The binder covers a surface of strands, loops and short helical turns, where acidic side chains lie among aliphatic and aromatic ones. This surface belongs to a DUF4926 domain-containing protein from a Phycisphaerales bacterium, and the binder is an antibody Fv. Every complex here is a model, and every outcome a prediction rather than a measurement.

Target: MLKEHDVVTAIVNVPAEGLLAGDVGAVVHCYPEGDVYEVDFLDEQGRHKCVATLTGQQVMRLNLVSLSA

Starting binder: VH: EVQLVESGGGLVQPGGSLRLSCAASGFTISDHYIHWVRQAPGKGLEWVASIFPGDGDTSYADSVKGRFTISADTSKNTAYLQMNSLRAEDTAVYYCARRTPIPLPGGGVALTLDYWGQGTLVTVSS VL: DIQMTQSPSSLSASVGDRVTITCRASQSIYSKLAWYQQKPGKAPKLLIYSASYLQSGVPSRFSGSRSGTDFTLTISSLQPEDFATYYCQQFQYPTPGGTFGQGTKVEIK

This is the structural model for those sequences.
């Protein structure tokens, strides 16, 4: 289960918003209807790209501890 | 089959009270937001209140805060709208509807009102 | 608050006409918009979700599109059963319940 502020990458496309697999974003809301999240995605300059509603199976939480090692 | 059936509407004087029921079948209401949406005669749709019975989270439109209370009884699979201090402007058909995650082709989810009840008429008149 | 401005308020059309109805959001709602059809004395029926996806059982003459904050419902060839009132609804987080447009009544010319 994801939490607000978790950093994630998309593993699906969402064509309506121009979201591509590999895009990075942060969870901004967790919906109580299960494993559904509002995610705010950034472009490569760190600027806002889009917001998408995704399941937990459509994103991967980024383990930033592993990257800093 | 998913169904929502409203009941409890009627004629009431200003300042009076009514309790509406939304009986659900074909799904478990604790898994969905349940919404009340009203429509005044000849007018458009207006959201009134929502509940997620699974955790008891509630929200209200400003026009009804402090006067209306949404609740649910998960053992009866039923949501309720207690309407107090009724005014002529509360006259409307009251619908209940459920919010459902709908998968999008390719990826993503829409949260939308996919099933609605038939509505129950509330008339507030002297 | 997010306002939904729906236009026109009403229109008259003949069977076979192409009909276009628009909703404009007062701020970005991404694709978080649904279209509903309501016939007199009946509950609204979901037609389109996420701006452009047809609900199961909805005829393919209905379509939806988005350009920025402008959303369009199109009926490519109006049929007798399409004379109804149409509503848009936005449900952008964190708006509980979302906001409806005021409706567009499609009448027989």
């Amino acid at each position: 289960m994801l939490k607000e502020h978790d950093v994630v990458t998309a593993i699906v496309n969402v064509p309506a918003e121009g979201l591509l697999a590999g895009d990075v974003g942060a969870v901004v809301h967790c919906y109580p209807e299960g494993d559904v999240y509002e995610v705010d995605f950034l472009d490569e300059q760190g600027r806002h790209k889009c917001v998408a509603t995704l399941t937990g199976q459509q994103v991967m939480r980024l383990n930033l501890v592993s990257l800093s090692a | 089959e998913v169904q929502l059936v409203e009941s409890g509407g009627g004629l009431v004087q200003p300042g009076g009270s009514l309790r509406l029921s939304c009986a659900a079948s074909g799904f478990t209401i604790s898994d969905h937001y349940i919404h009340w949406v009203r429509q005044a005669p000849g007018k458009g749709l207006e959201w009134v209140a929502s509940i997620f019975p699974g955790d008891g989270d509630t929200s209200y439109a400003d026009s009804v805060k402090g006067r209306f209370t949404i609740s649910a009884d998960t053992s009866k699979n039923t949501a309720y709208l207690q309407m107090n201090s009724l005014r002529a402007e509360d006259t409307a058909v009251y619908y209940c509807a459920r919010r459902t995650p709908i998968p999008l082709p390719g990826g993503g989810v829409a949260l939308t009102l996919d099933y609605w009840g038939q509505g129950t008429l509330v008339t507030v008149s002297s | 608050d997010i306002q939904m401005t729906q236009s026109p308020s009403s229109l008259s059309a003949s069977v076979g006409d192409r009909v276009t109805i628009t909703c404009r959001a007062s701020q970005s709602i991404y694709s978080k918009l649904a279209w509903y059809q309501q016939k007199p004395g009946k509950a609204p029926k979901l037609l389109i979700y996420s701006a452009s996806y047809l609900q199961s059982g909805v005829p393919s003459r209905f379509s939806g599109s988005r350009s920025g904050t402008d959303f369009t419902l199109t009926i490519s060839s109006l049929q007798p059963e399409d004379f109804a009132t149409y509503y848009c609804q936005q449900f952008q987080y964190p708006t509980p319940g979302g906001t409806f447009g005021q409706g567009t009544k499609v009448e027989i010319k």

H: and L: mark the binder's heavy and light chains, each numbered sequentially; unprefixed residues are the target's. Each variant is built on and compared with the current lead, initially the starting binder, and its mutations are kept only if it takes over.

What happens to affinity with H:F52->I and L:Y93->R, given that the CDR-H2 phenylalanine rests on P32 and E33, and the CDR-L3 tyrosine on H29 and E38?

Predicted affinity holds steady. Isoleucine keeps the same partners, while arginine hydrogen-bonds to H29 and lies along Y31, perhaps offsetting the lost E38 contact.

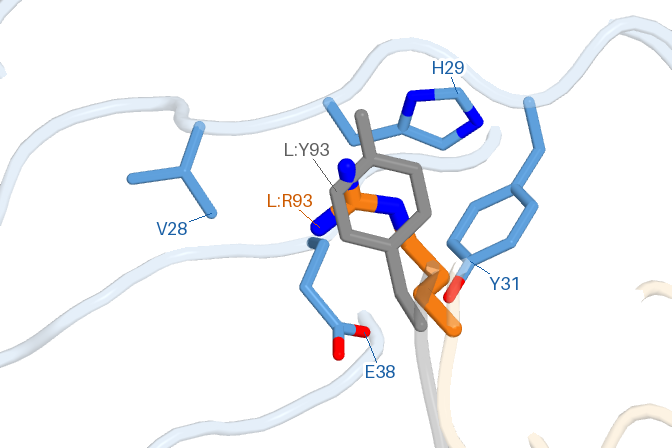
L:Y93->R near V28, H29, Y31 and E38, with the old side chain gray, the new one orange and target residues blue. The close-ups each come from a single predicted structure, whose polar contacts are dashed; the text follows the consensus of the predictions, so the two can differ.

H:Y33 (CDR-H1) touches P32 and E33. H:V109 (CDR-H3) touches V36 and pairs backbones with T53. L:Y30 (CDR-L1) meets E17, C50 and V51 and hydrogen-bonds to H48. Are H:Y33->F, H:V109->K and L:Y30->A deleterious?

Yes, severely, in the model. The pose shifts: phenylalanine keeps only P32, alanine only E17, and lysine meets V36 and T55 without the backbone pairing. Several anchors probably fail together.

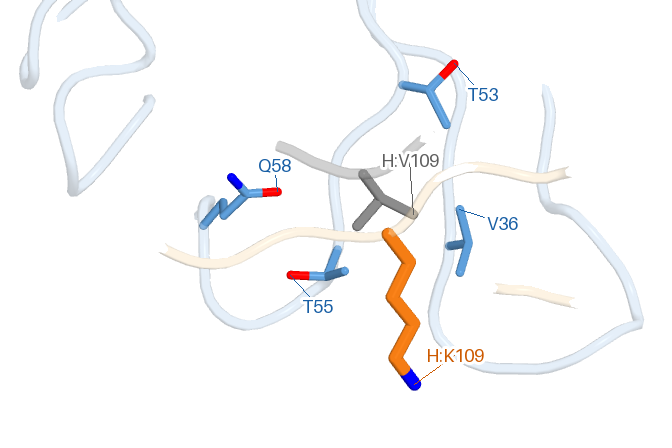
H:V109->K near V36, T53, T55 and Q58.

Do H:G108->L and L:Y93->F strengthen binding, where the CDR-H3 glycine's backbone bonds to Q58 and the tyrosine touches H29 and E38?

No, predicted binding weakens. Phenylalanine keeps both partners. Leucine reaches V14 and L54, but the Q58 bond disappears, as do those between L:S31 and E17, possibly outweighing the added hydrophobic contact.

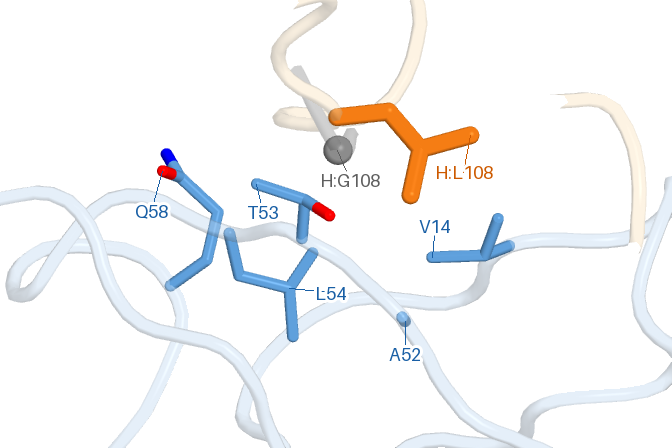
H:G108->L near V14, L54 and Q58.

How does affinity respond to H:P101->F, at a CDR-H3 proline touching E33, and L:P94->S, at a CDR-L3 proline with no lasting contact?

Predicted affinity rises, and this variant becomes the current lead. Phenylalanine spans Y31, E33 and V36, while serine stays off the target. H:R99 gains Y31, and H:G107 and L:S31 bond to the backbones of N13 and A16 respectively. The ring plausibly fills a partly hydrophobic patch, though serine may contribute indirectly.

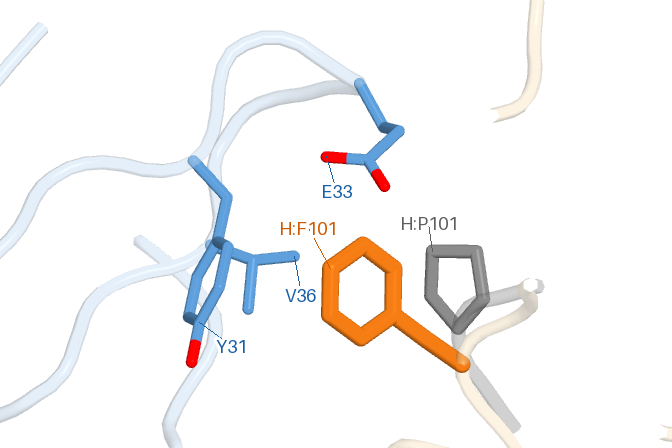
H:P101->F near Y31, E33 and V36.

H:F101 covers that patch, H:G107 (CDR-H3) pairs with N13, and L:Y53 (CDR-L2) touches A16. Do H:F101->V, H:G107->I and L:Y53->I harm binding?

Yes, the predicted harm is large. Valine misses Y31, H:I107 only grazes the target, and L:I53 leaves A16. Losing both aromatic coverage and a backbone bond likely matters.

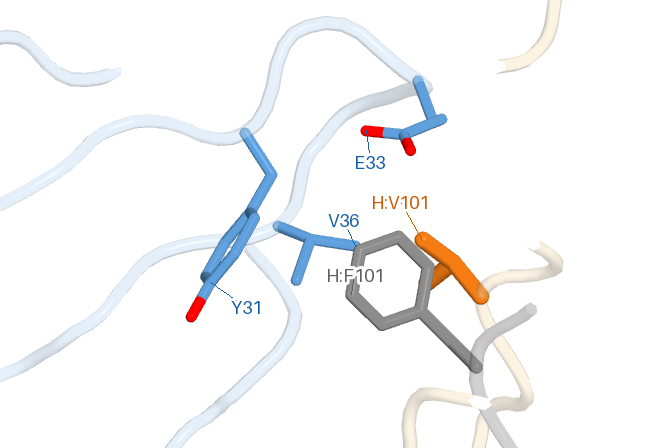
H:F101->V near Y31, E33 and V36.

Do H:I102->L in CDR-H3 and L:F91->W and L:Q92->L in CDR-L3, all at positions without persistent target contact, tighten the hold?

Yes, predicted binding strengthens, making this the current lead. The new residues also stay off the target, but H:F101 gains T53, and L:K32 and L:Y93 gain V51, while H:R99 leaves Y31. The loops may be better supported, though no single mutation can be credited.

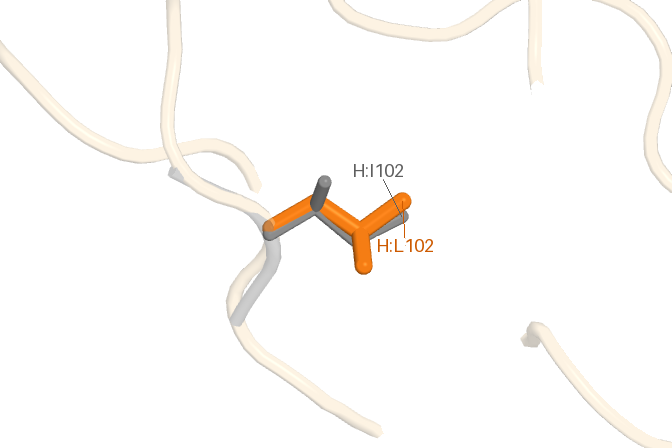
H:I102->L, with no target residue close enough to draw.

H:D55 (CDR-H2) grazes P32, while H:G107 and H:G108 bond through their backbones to N13 and Q58. What happens to affinity with H:D55->Y, H:G107->Y and H:G108->Y?

Predicted affinity falls sharply. H:Y55 meets P32, H:Y107 meets Q58, and H:Y108 covers V14, L19, A52 and L54. Yet both backbone bonds vanish and the light chain releases A16, suggesting that bulk displaces the loop.

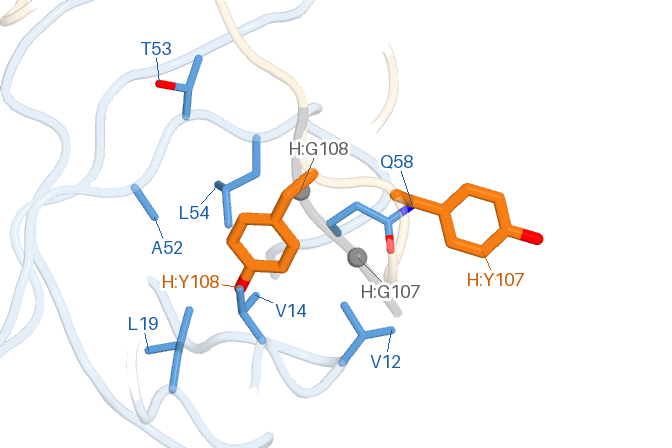
H:G108->Y and H:G107->Y near V14, L19, A52, L54 and Q58.

Are L:S31->N and L:S50->M deleterious, when the CDR-L1 serine hydrogen-bonds to A16 and E17 and the CDR-L2 serine just brushes A16?

Yes, markedly so by prediction. Asparagine bonds only to E17, and methionine skims E17 and T53. L:K32 gains a salt bridge to E17, but both CDR-H3 glycine bonds go. Larger residues here may unsettle the whole fit.

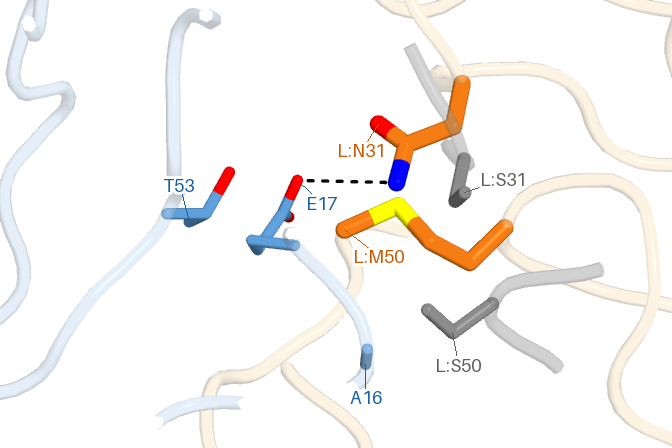
L:S31->N and L:S50->M near A16, E17 and T53.

H:R99 (CDR-H3) forms a salt bridge with E33, and L:Y93 now touches V28, H29, E38 and V51. Do H:R99->E and L:Y93->F strengthen binding?

No, predicted binding stays roughly where it was. Phenylalanine keeps all but V51. Glutamate puts like charges together, although H:Y33 gains a backbone bond to E33. Apparently neither the salt bridge nor the tyrosine hydroxyl is essential.

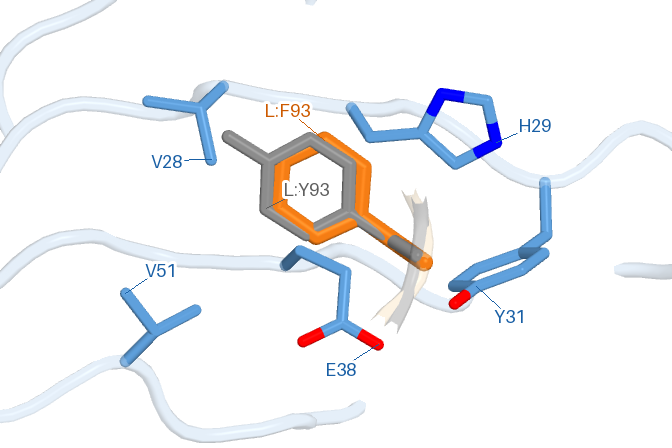
L:Y93->F near V28, H29, E38 and V51.

Where does affinity go with H:F101->K, H:G108->F and L:Y53->M, replacing the ring over Y31, E33, V36 and T53, the glycine bonded to Q58 and the tyrosine against A16?

Predicted affinity drops steeply. Lysine keeps only V36, and methionine disengages. H:F108 reaches V12, V14, L54 and Q58, but backbone pairing with N13 and T53 breaks, probably a poor exchange.

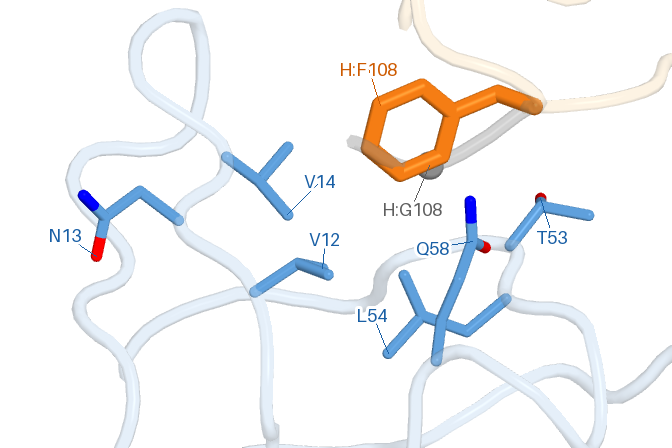
H:G108->F near V12, V14, L54 and Q58.

H:D31 (CDR-H1) skims E33. L:K32 (CDR-L1) forms a salt bridge with E38 and hydrogen-bonds to V51 and T53. Are H:D31->R and L:K32->Y damaging?

Yes, the modelled damage is large. Arginine remains peripheral. Tyrosine bonds to the lysine's partners but lacks its charge, and L:Y30 loses its packing against H48 and C50. A slim cation probably suits this acidic spot better.

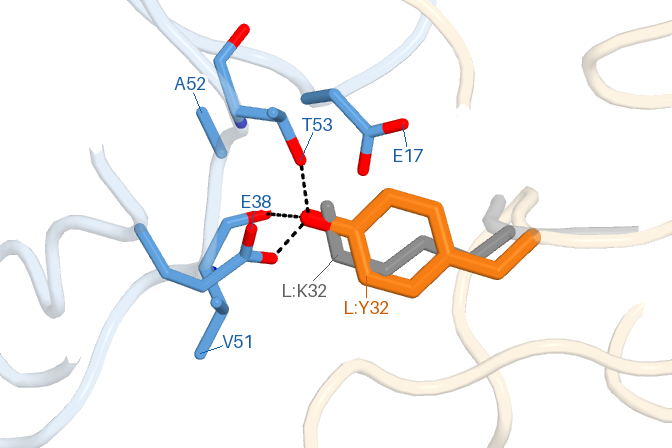
L:K32->Y near E38, V51 and T53.

Do H:G108->L and L:Y30->R improve the grip, where glycine bonds to Q58 and tyrosine lies against H48, C50 and V51?

No, predicted binding gets much weaker. Leucine touches only V14. Arginine pairs with E17 and bonds to the V51 backbone, but leaves H48 and C50. CDR-H3 again loses its pairing with N13 and T53, a likely contributor.

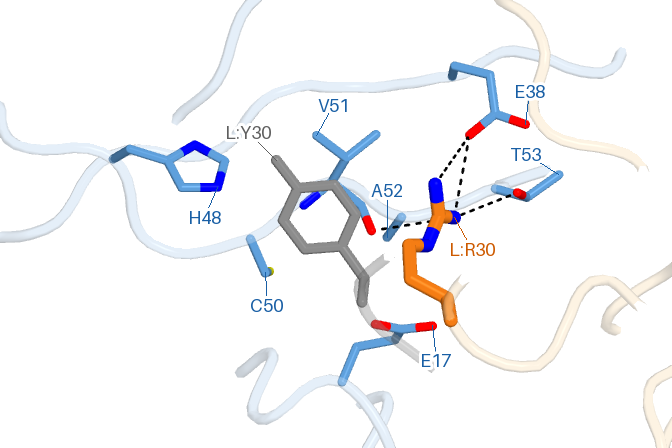
L:Y30->R near E17, H48, C50 and V51.

What do H:R99->D, H:F101->H and H:G107->P do to affinity, replacing the E33 salt bridge, the ring over Y31 and V36, and the N13 backbone partner?

Predicted affinity falls greatly. The model finds no reliable placement, so contacts cannot explain the result. Proline's restricted backbone and missing amide hydrogen are possible factors.

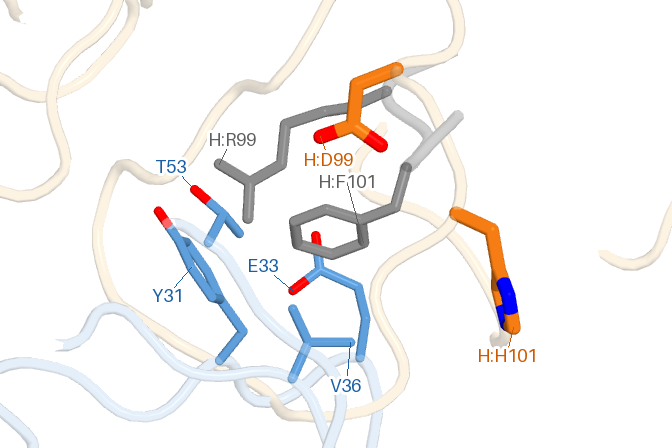
H:F101->H and H:R99->D near Y31, E33, V36 and T53, with the variant laid onto the earlier design's pose.

H:D31 grazes E33, H:R99 pairs with it, and L:Y93 covers V28, H29, E38 and V51. Are H:D31->Q, H:R99->H and L:Y93->S deleterious?

Yes, they are predicted to be. Glutamine stays marginal and histidine hydrogen-bonds to E33, but serine falls short of the target. Since H:R99 tolerated glutamate, the missing ring is the likelier cause.

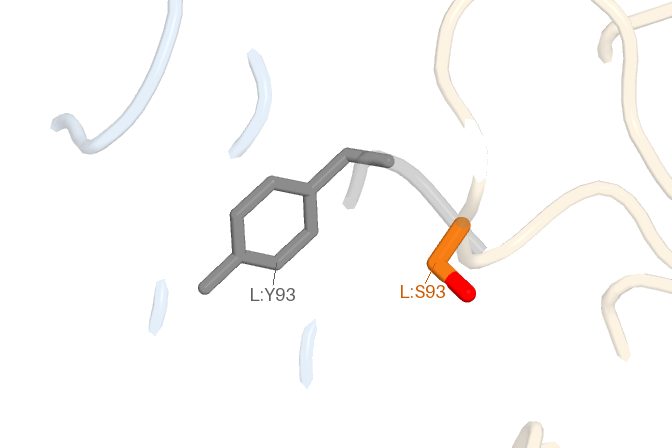
L:Y93->S, with the old binder laid onto the new pose and no target residue close enough to draw.

Do H:F52->K and H:G108->M strengthen the hold, given phenylalanine's contact with P32 and E33 and glycine's bond to Q58?

No, modelled binding is far weaker. Lysine keeps both partners and methionine meets V14 and L54, but backbone pairing with N13 and T53 is lost. A side chain here again seems to disturb the loop.

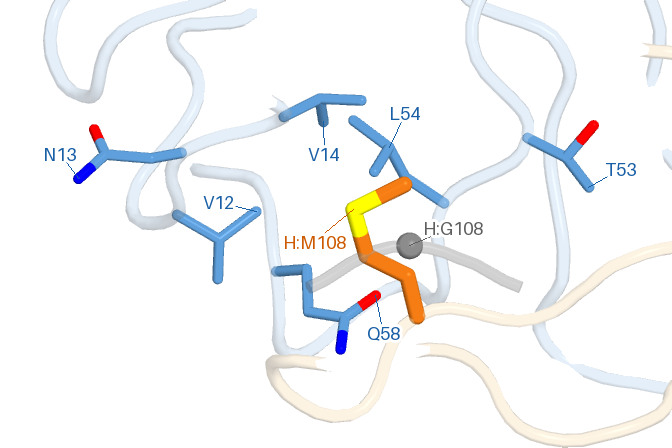
H:G108->M near N13, V14, T53, L54 and Q58.

What happens to affinity with L:Y30->R and L:Y93->L, removing the rings that cover H48, C50 and V51, and V28, H29, E38 and V51?

Predicted affinity falls. Arginine forms salt bridges with E17 and E38 and holds V51, but leucine makes no lasting contact, and L:S31 and L:K32 lose hydrogen bonds. Added charge apparently cannot replace both rings.

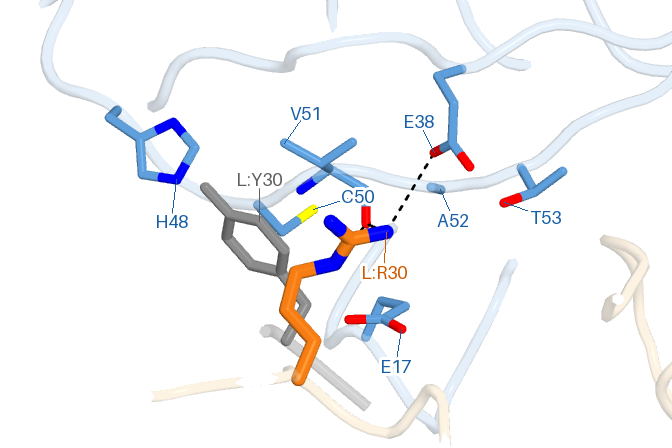
L:Y30->R near E17, E38, H48, C50 and V51.

The best design overall carries H:P101->F, H:I102->L, L:F91->W, L:Q92->L and L:P94->S. It is predicted to bind far better than the start, with a confidently modelled interface.

Final binder: VH: EVQLVESGGGLVQPGGSLRLSCAASGFTISDHYIHWVRQAPGKGLEWVASIFPGDGDTSYADSVKGRFTISADTSKNTAYLQMNSLRAEDTAVYYCARRTFLPLPGGGVALTLDYWGQGTLVTVSS VL: DIQMTQSPSSLSASVGDRVTITCRASQSIYSKLAWYQQKPGKAPKLLIYSASYLQSGVPSRFSGSRSGTDFTLTISSLQPEDFATYYCQQWLYSTPGGTFGQGTKVEIK

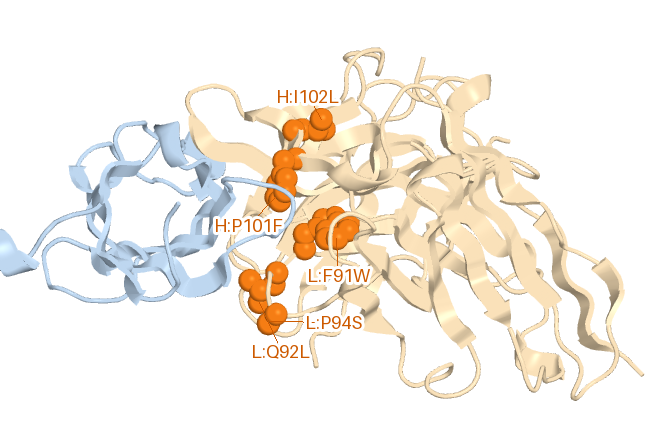
The final complex, with the target pale blue, the binder pale orange and side chains that differ from the start as orange spheres.

What does this target want from a binder? The predictions favor aromatic rings at H:101, over Y31 and V36, and at L:30, against H48, C50 and V51. L:93 needs reach toward H29: tyrosine, phenylalanine and arginine appear in tolerated variants, serine and leucine only in poorer ones. The models also favor glycines at H:107 and H:108 and valine at H:109, whose backbones bond to N13, Q58 and T53, along with a small serine at L:31 beside A16 and E17 and lysine at L:32 facing E38. H:R99 appears more flexible, and hydrophobic residues behind the interface may help.

Because mutations came in groups, these preferences remain inferences. The predictions argue most consistently against bulk at the CDR-H3 glycines, and against trading backbone bonds or well-seated rings for extra hydrophobic contact or charge.